# Reshaping a minibinder against ING3, mutation by mutation

A phenylalanine projecting from a helix marked this site on Inhibitor of growth family member 3 (ING3). Around it lay a patch of hydrophobic side chains, bordered by acidic residues on one side and basic residues on the other. The binder was a helical miniprotein of 66 residues.

Target sequence: MLYLEDYLEMIEQLPMDLRDRFTEMREMDLQVQNAMDQLEQRVSEFFMNAKKNKPEWREEQMASIKKDYYKALEDADEKVQLANQIYDLHLS

Starting binder: SMSIYEQAKKKAQKAVQIMIDAGLSEKTIFTGLFLLLMKSDPSNEEVFSAFVDVFEELVEYMKALQ

The two are predicted to dock like this:
């Protein structure tokens, strides 16, 4: 089990270019979180409006929400992969 | 035998109950219901109608908890 202090020591031993990656990863995390909040609102609106709209509208909304959702998940997976790479560098 | 609508509604209701029991937030449960709809046959009008009905039931359930 790694405590916060252990993680901070690992970060301090990283090369300068890896600090730039941490900054980039944090910025993507905020963007992913904002994208997910917006998607949740669109999902609620989709269901509330589904019965009063034409089937073409609902198909377009479903495709749009699906695309944006999986894009946000892909971005989140990249953050996990980057964190794993950093962790593996210290555990080799 | 159950109609396509009844089968879809039962599936959606079960998934919603599992998510409620897991303590997921209201908006997370809506998103889970949407994802399940995408993995079901959403072009089938009975399937789509069942999921919208479950959404409406969930909204009323959440209002009653306030």
């Amino acid at each position: 089990m790694l405590y916060l202090e252990d993680y901070l020591e690992m970060i301090e031993q990283l090369p300068m270019d890896l600090r730039d990656r941490f900054t980039e990863m944090r910025e993507m995390d905020l963007q992913v979180q904002n994208a997910m909040d917006q998607l949740e609102q669109r999902v609620s609106e989709f269901f509330m409006n589904a019965k009063k709209n034409k089937p073409e509208w609902r198909e377009e909304q479903m495709a749009s929400i699906k695309k944006d959702y999986y894009k946000a998940l892909e971005d989140a997976d990249e953050k996990v992969q980057l964190a794993n790479q950093i962790y593996d560098l210290h555990l080799s | 035998s159950m109609s396509i609508y009844e089968q879809a509604k039962k599936k959606a209701q079960k998934a919603v109950q599992i998510m409620i029991d897991a303590g997921l937030s209201e908006k997370t449960i809506f998103t889970g219901l949407f994802l399940l709809l995408m993995k079901s046959d959403p072009s089938n009008e009975e399937v789509f109608s069942a999921f919208v009905d479950v959404f409406e039931e969930l909204v009323e359930y959440m209002k009653a908890l306030q």

All structures and binding effects described here were computed, and none should be taken as an experimental measurement.

That phenylalanine was target F47. In the starting model it was surrounded by L33, F34 and L37 from binder helix 2 and F55 from binder helix 3. Nearby, binder E45 formed a salt bridge with target R58, while binder D53 and E56 paired with target K51. Each candidate was built from the running best and compared with it, beginning with the starting binder.

## 1. F48D

The predicted verdict on F48D was detrimental. Binder F48, on helix 3, had rested against target F46, A50 and R58. With aspartate there, no reliable bound arrangement emerged, so the new contacts could not be read. A short, charged side chain was probably a poor substitute on a largely nonpolar surface, even with an arginine nearby. The starting binder remained the running best.

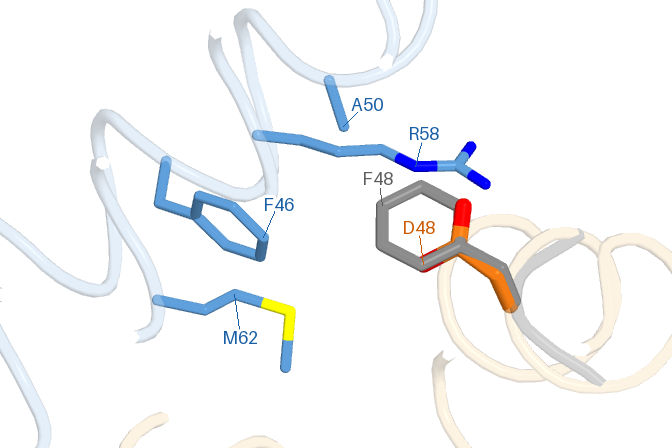
F48D laid onto the earlier design's pose, with the old side chain in gray, the new one in orange, and target F46, A50, R58 and M62 in blue. Only one of the repeated predictions is pictured each time, with dashes for its possible hydrogen bonds; some don't hold up in repeat predictions, and the text doesn't count them.

## 2. L33Y

L33Y was expected to leave the complex about as stable as before. On binder helix 2, tyrosine leaned on target F47 as leucine had. The binder shifted, bringing its F30 against target S44 and its E26 close to the similarly charged target E40. Added packing and added repulsion may have offset each other, and the mutation was not kept.

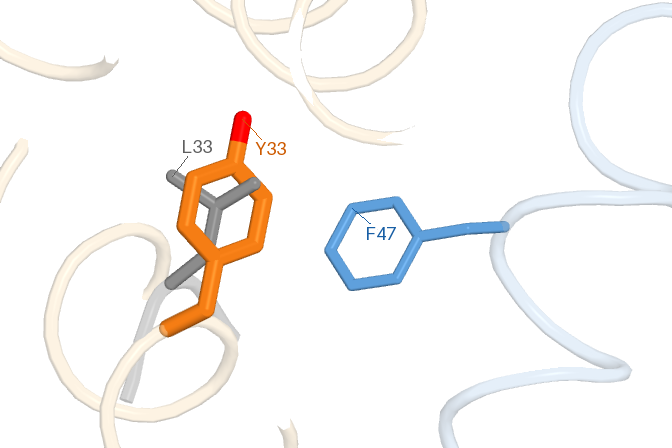
L33Y beside target F47.

## 3. K39E

The K39E mutation did not appreciably alter predicted affinity. Binder K39, on helix 2, had no persistent partner, whereas glutamate touched target R21 and formed a salt bridge with it. An ion pair at the edge of an interface often gains little over the same charges surrounded by water, which may explain the result. Lysine stayed.

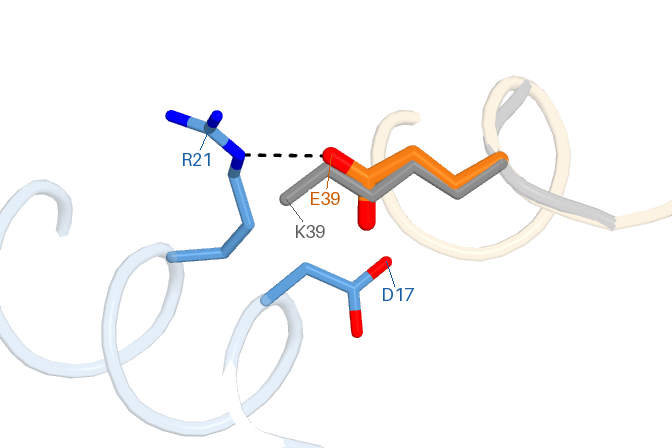
K39E with target D17 and R21, the old binder laid onto the new pose.

## 4. T31I and M38D

Together, T31I and M38D were predicted to be beneficial. Both sat on binder helix 2. Threonine had only grazed target V43 and Y69, while isoleucine settled against target M36, L39, E40 and Y69. Aspartate kept the methionine's contacts with target M62 and K66 and added a salt bridge to that lysine. Binder K27 also came to touch target D37.

Fuller nonpolar packing and a complementary charge were both plausible contributors, but neither mutation was tested alone, so the credit belonged to the pair. This candidate became the running best.

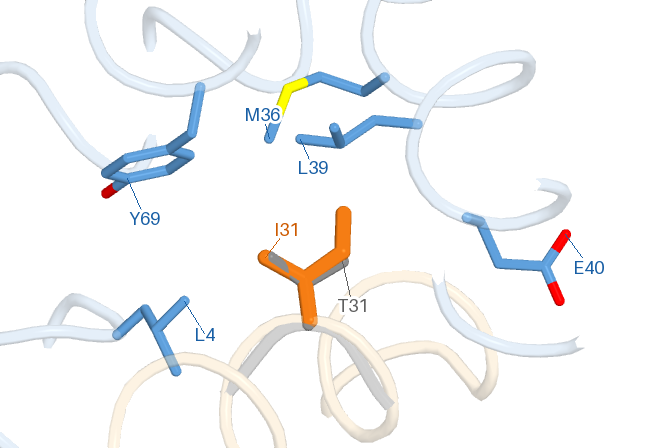
T31I with target L4, M36, L39, E40 and Y69, the old binder laid onto the new pose.

## 5. F55Y

F55Y was expected to leave the strength of the complex essentially unchanged. On binder helix 3, either ring lay against target S44, F47 and M48. The added hydroxyl found no new partner, which suggested that the ring itself supplied the useful contact. Phenylalanine was retained.

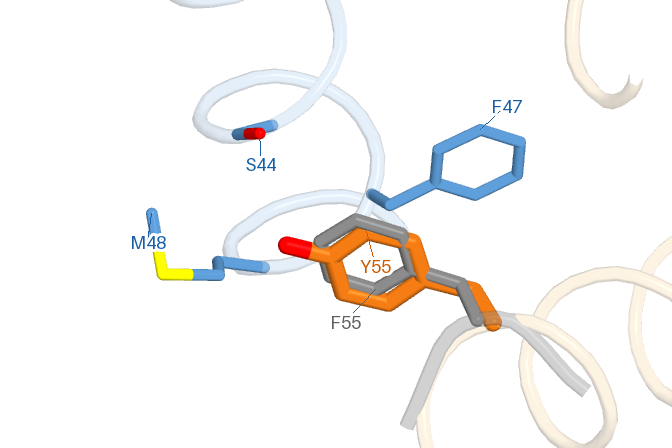
F55Y with target S44, F47 and M48.

## 6. F48L

On helix 3, the F48L change increased the binder's predicted affinity. Leucine held on to target A50 and R58 but gave up the ring's contact with target F46, which binder L37 now reached. Binder E26 also moved near target E40, a potentially repulsive pairing.

A smaller hydrophobic side chain may have let neighboring residues settle more comfortably, while preserving the nonpolar character that aspartate had lacked. F48L joined T31I and M38D in the running best.

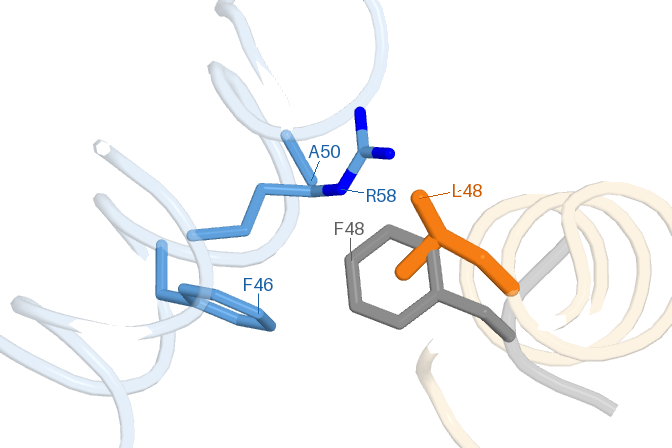
F48L with target F46, A50 and R58.

## 7. S49L

The computed verdict on S49L was inconsequential. Serine on binder helix 3 had only brushed target K51, and leucine made fuller contact with it. Meanwhile the binder shifted, and its I18 parted from target I11. Extra packing against a flexible lysine apparently offered no net advantage, so the mutation was set aside.

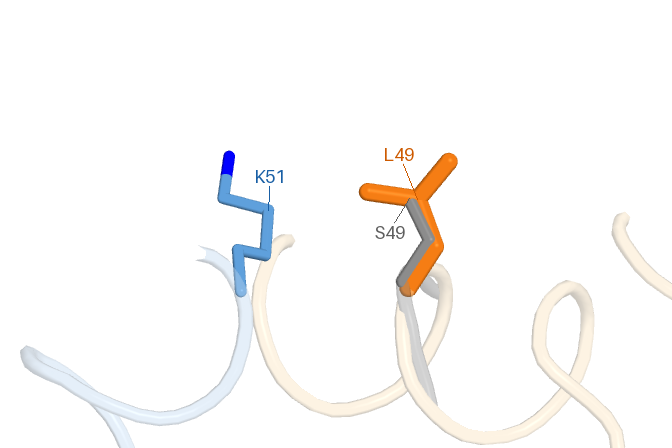
S49L beside target K51.

## 8. K10A

K10A was expected to make little difference to the complex. Neither lysine nor alanine at this position on binder helix 1 made lasting contact with the target. Alanine generally suits a helix, but any benefit to the fold did not show in the outcome. The running best kept its lysine.

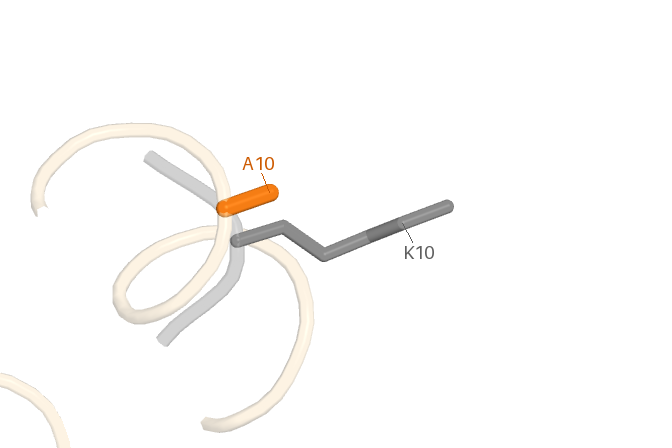
K10A, with no target residue close enough to be drawn.

## 9. L35F and L48P

Combining L35F with L48P decreased predicted affinity. On binder helix 2, L35 had touched target P15 and Y69, and phenylalanine instead met target K66 and Y69. On helix 3, proline kept the leucine's contact with target R58 but lost target A50. The pose moved, separating binder I31 from target Y69 and binder L37 from target F47.

Proline lacks the backbone hydrogen needed for regular helical bonding, making it a reasonable suspect, although the bulkier ring could also have displaced the binder. The effects could not be separated, and neither mutation was carried forward.

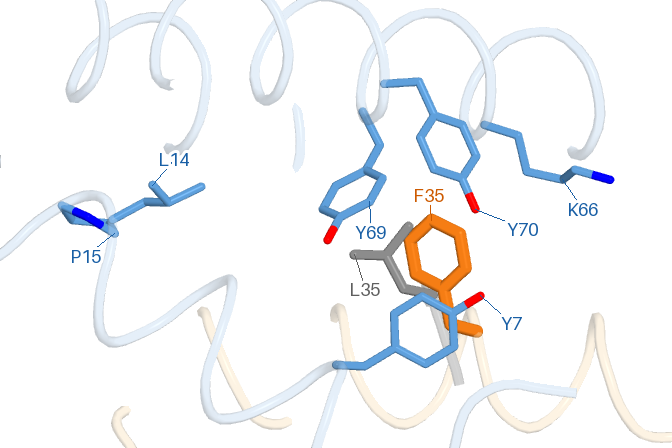
L35F with target Y7, L14, P15, K66, Y69 and Y70.

## 10. I18A

I18A came out as beneficial in the prediction. Isoleucine on binder helix 1 had pressed against target Y7 and I11, whereas alanine only skimmed target I11. Reduced contact did not itself explain the gain. Relief of crowding or alanine's stronger preference for a helix might have contributed. The mutation entered the running best.

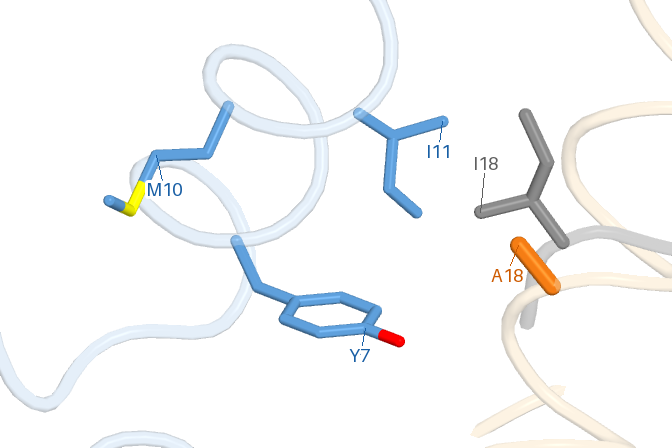
I18A with target Y7, M10 and I11.

## 11. V52W

V52W was expected to weaken the complex greatly. Valine on binder helix 3 had rested on target K51. Tryptophan kept that contact, reached target F47 and formed a hydrogen bond to its backbone. Binder F55 gained contact with target M48, but the salt bridge between binder D53 and target K51 disappeared.

The large indole may have crowded a space suited to valine, since the lost bridge alone seemed insufficient to explain such a drop. Added contacts were no guarantee of a better design, and valine stayed.

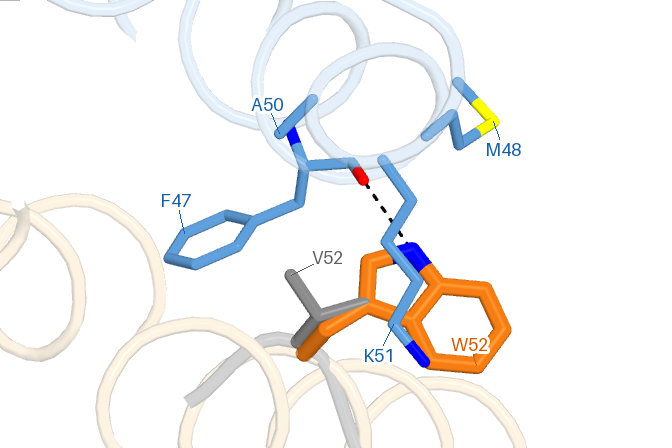
V52W with target F47, M48, A50 and K51.

## 12. G32V

On helix 2, the G32V change left the binder's modelled affinity about the same. Neither glycine nor valine engaged the target consistently. The position apparently had room for a side chain without putting it to use at the interface, and the mutation was not adopted.

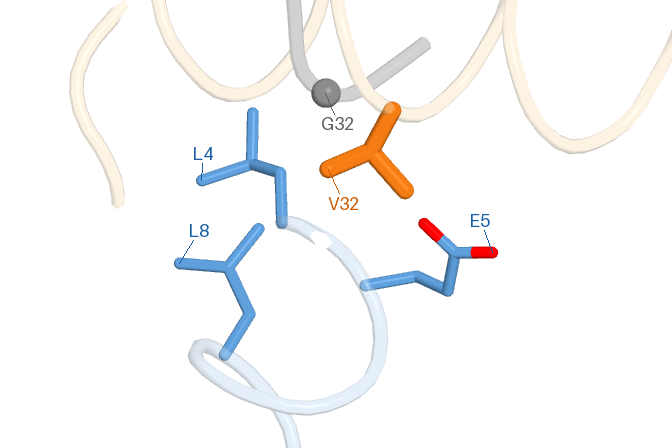
G32V with target L4, E5 and L8.

## 13. F34P

The F34P candidate was predicted to be detrimental. From binder helix 2, F34 had spanned target V43, F46, F47, M62 and I65. Proline still touched target V43, F46 and F47 but fell short of the others. Binder L37 lost target F47, and binder D38 no longer lay against target K66, which binder L35 now touched.

The loss probably reflected both an underfilled hydrophobic patch and a strained helix. The running best kept F34.

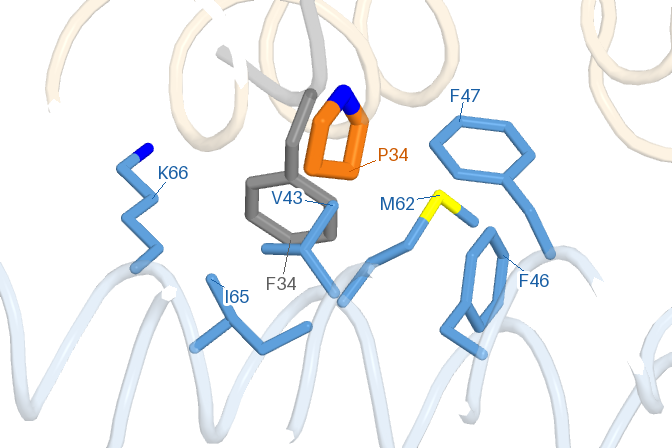
F34P with target V43, F46, F47, M62, I65 and K66.

## 14. F30K

F30K was expected to strengthen the complex. Phenylalanine on binder helix 2 had lain against target E40 and S44, a polar setting for an aromatic ring. Lysine gave up the serine, stayed against the glutamate and formed a salt bridge with it. The close approach between binder E26 and target E40 also vanished.

Lysine probably suited this acidic edge because its long chain could pack while its tip supplied the opposite charge. This candidate became the running best.

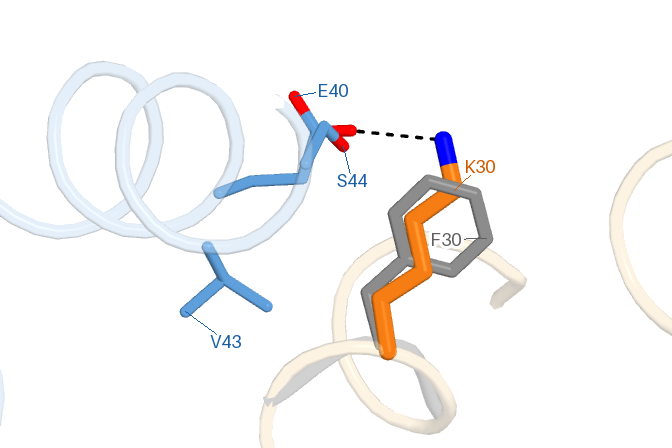
F30K with target E40, V43 and S44.

## 15. L48G

The L48G mutation lowered the binder's predicted affinity. Leucine on helix 3 had covered target A50 and R58, and glycine maintained no contact at all. Removing the side chain likely cost packing and may have loosened the helix. Alongside the earlier variants here, this suggested a preference for a medium-sized hydrophobic residue. Leucine was retained.

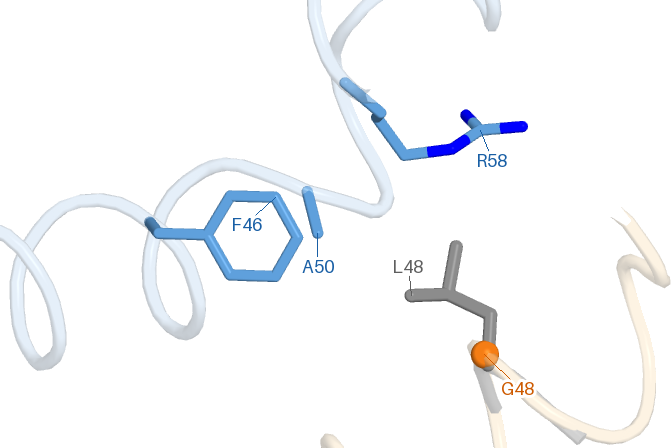
L48G with target F46, A50 and R58.

## 16. L33Q

The computed verdict on L33Q was strongly detrimental. Leucine on binder helix 2 had sat against target F47, but the glutamine variant could not be placed on the target with confidence. Since tyrosine had been tolerated, the position seemed to need a substantial nonpolar surface, either aliphatic or aromatic, which a polar amide could not offer. The mutation was rejected.

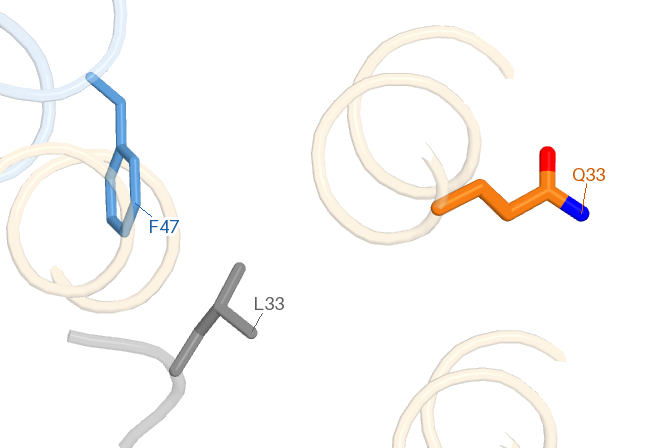
L33Q laid onto the earlier design's pose, beside target F47.

## 17. I31L and F34P

I31L and F34P together were expected to weaken the complex severely. On binder helix 2, leucine kept the isoleucine's contact with target Y69 but exchanged target L39 and E40 for M36. Proline retained target V43 and F47 while losing F46, M62 and I65.

As the pose shifted, binder L37 left target F47, binder D38 lost its packing against target K66, and binder D53 lost its bridge to target K51. Binder F55 reached target V43, and binder E26 again approached target E40. The drop exceeded that for F34P alone, hinting that I31L added harm, but the running best had also gained F30K in between. Neither mutation was kept.

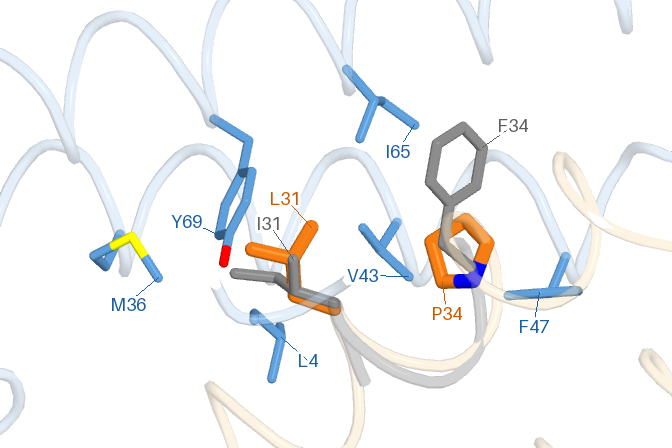
F34P and I31L with target L4, M36, V43, F47, I65 and Y69, the old binder laid onto the new pose.

## 18. D53E

On helix 3, the D53E change had little effect on the binder's predicted affinity. Aspartate had formed a salt bridge with target K51, whereas glutamate, in a shifted pose, found no regular partner. That particular bridge therefore appeared dispensable. The running best stayed as it was.

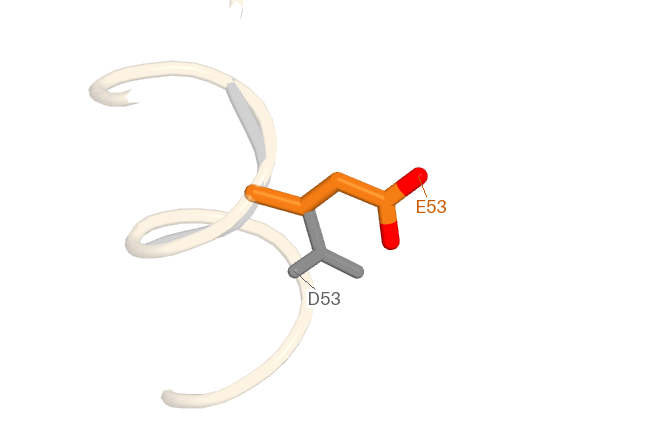
D53E with the old binder laid onto the new pose and no target residue close enough to be drawn.

## The final design and what the target favored

The best design overall was candidate 14, carrying I18A, F30K, T31I, M38D and F48L. It was predicted to be far better than the starting binder, and its interface was modelled with confidence.

Final binder: SMSIYEQAKKKAQKAVQAMIDAGLSEKTIKIGLFLLLDKSDPSNEEVLSAFVDVFEELVEYMKALQ

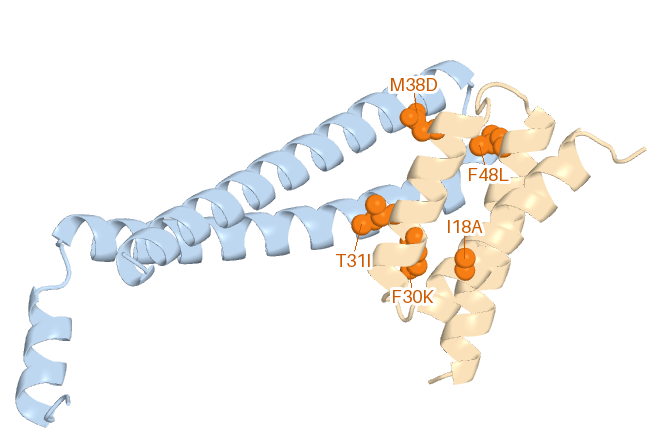
The whole final complex, with the target in pale blue, the binder in pale orange and the side chains that differ from the start as orange spheres.

The predictions favored a hydrophobic center built around target F47. Binder F34 supplied a broad aromatic surface, supported by L37, with leucine or tyrosine acceptable at position 33 and phenylalanine or tyrosine at 55. Binder I31 and L35 extended this surface to target Y69. Size mattered elsewhere on the binder: leucine was the best residue tried at 48, valine was much preferred to tryptophan at 52, and alanine was preferred to isoleucine at 18.

Around that center, the predictions favored complementary charges. Binder K27 and K30 faced target D37 and E40, while binder D38 and E45 faced target K66 and R58, although D38 was tested only together with I31. Not every salt bridge counted, since gaining one at binder position 39 or losing one at 53 made little difference.

The changes to avoid in the binder, according to these models, were a polar amide at 33, aspartate or glycine at 48, a bulky ring at 52, and proline within the helices that faced the target.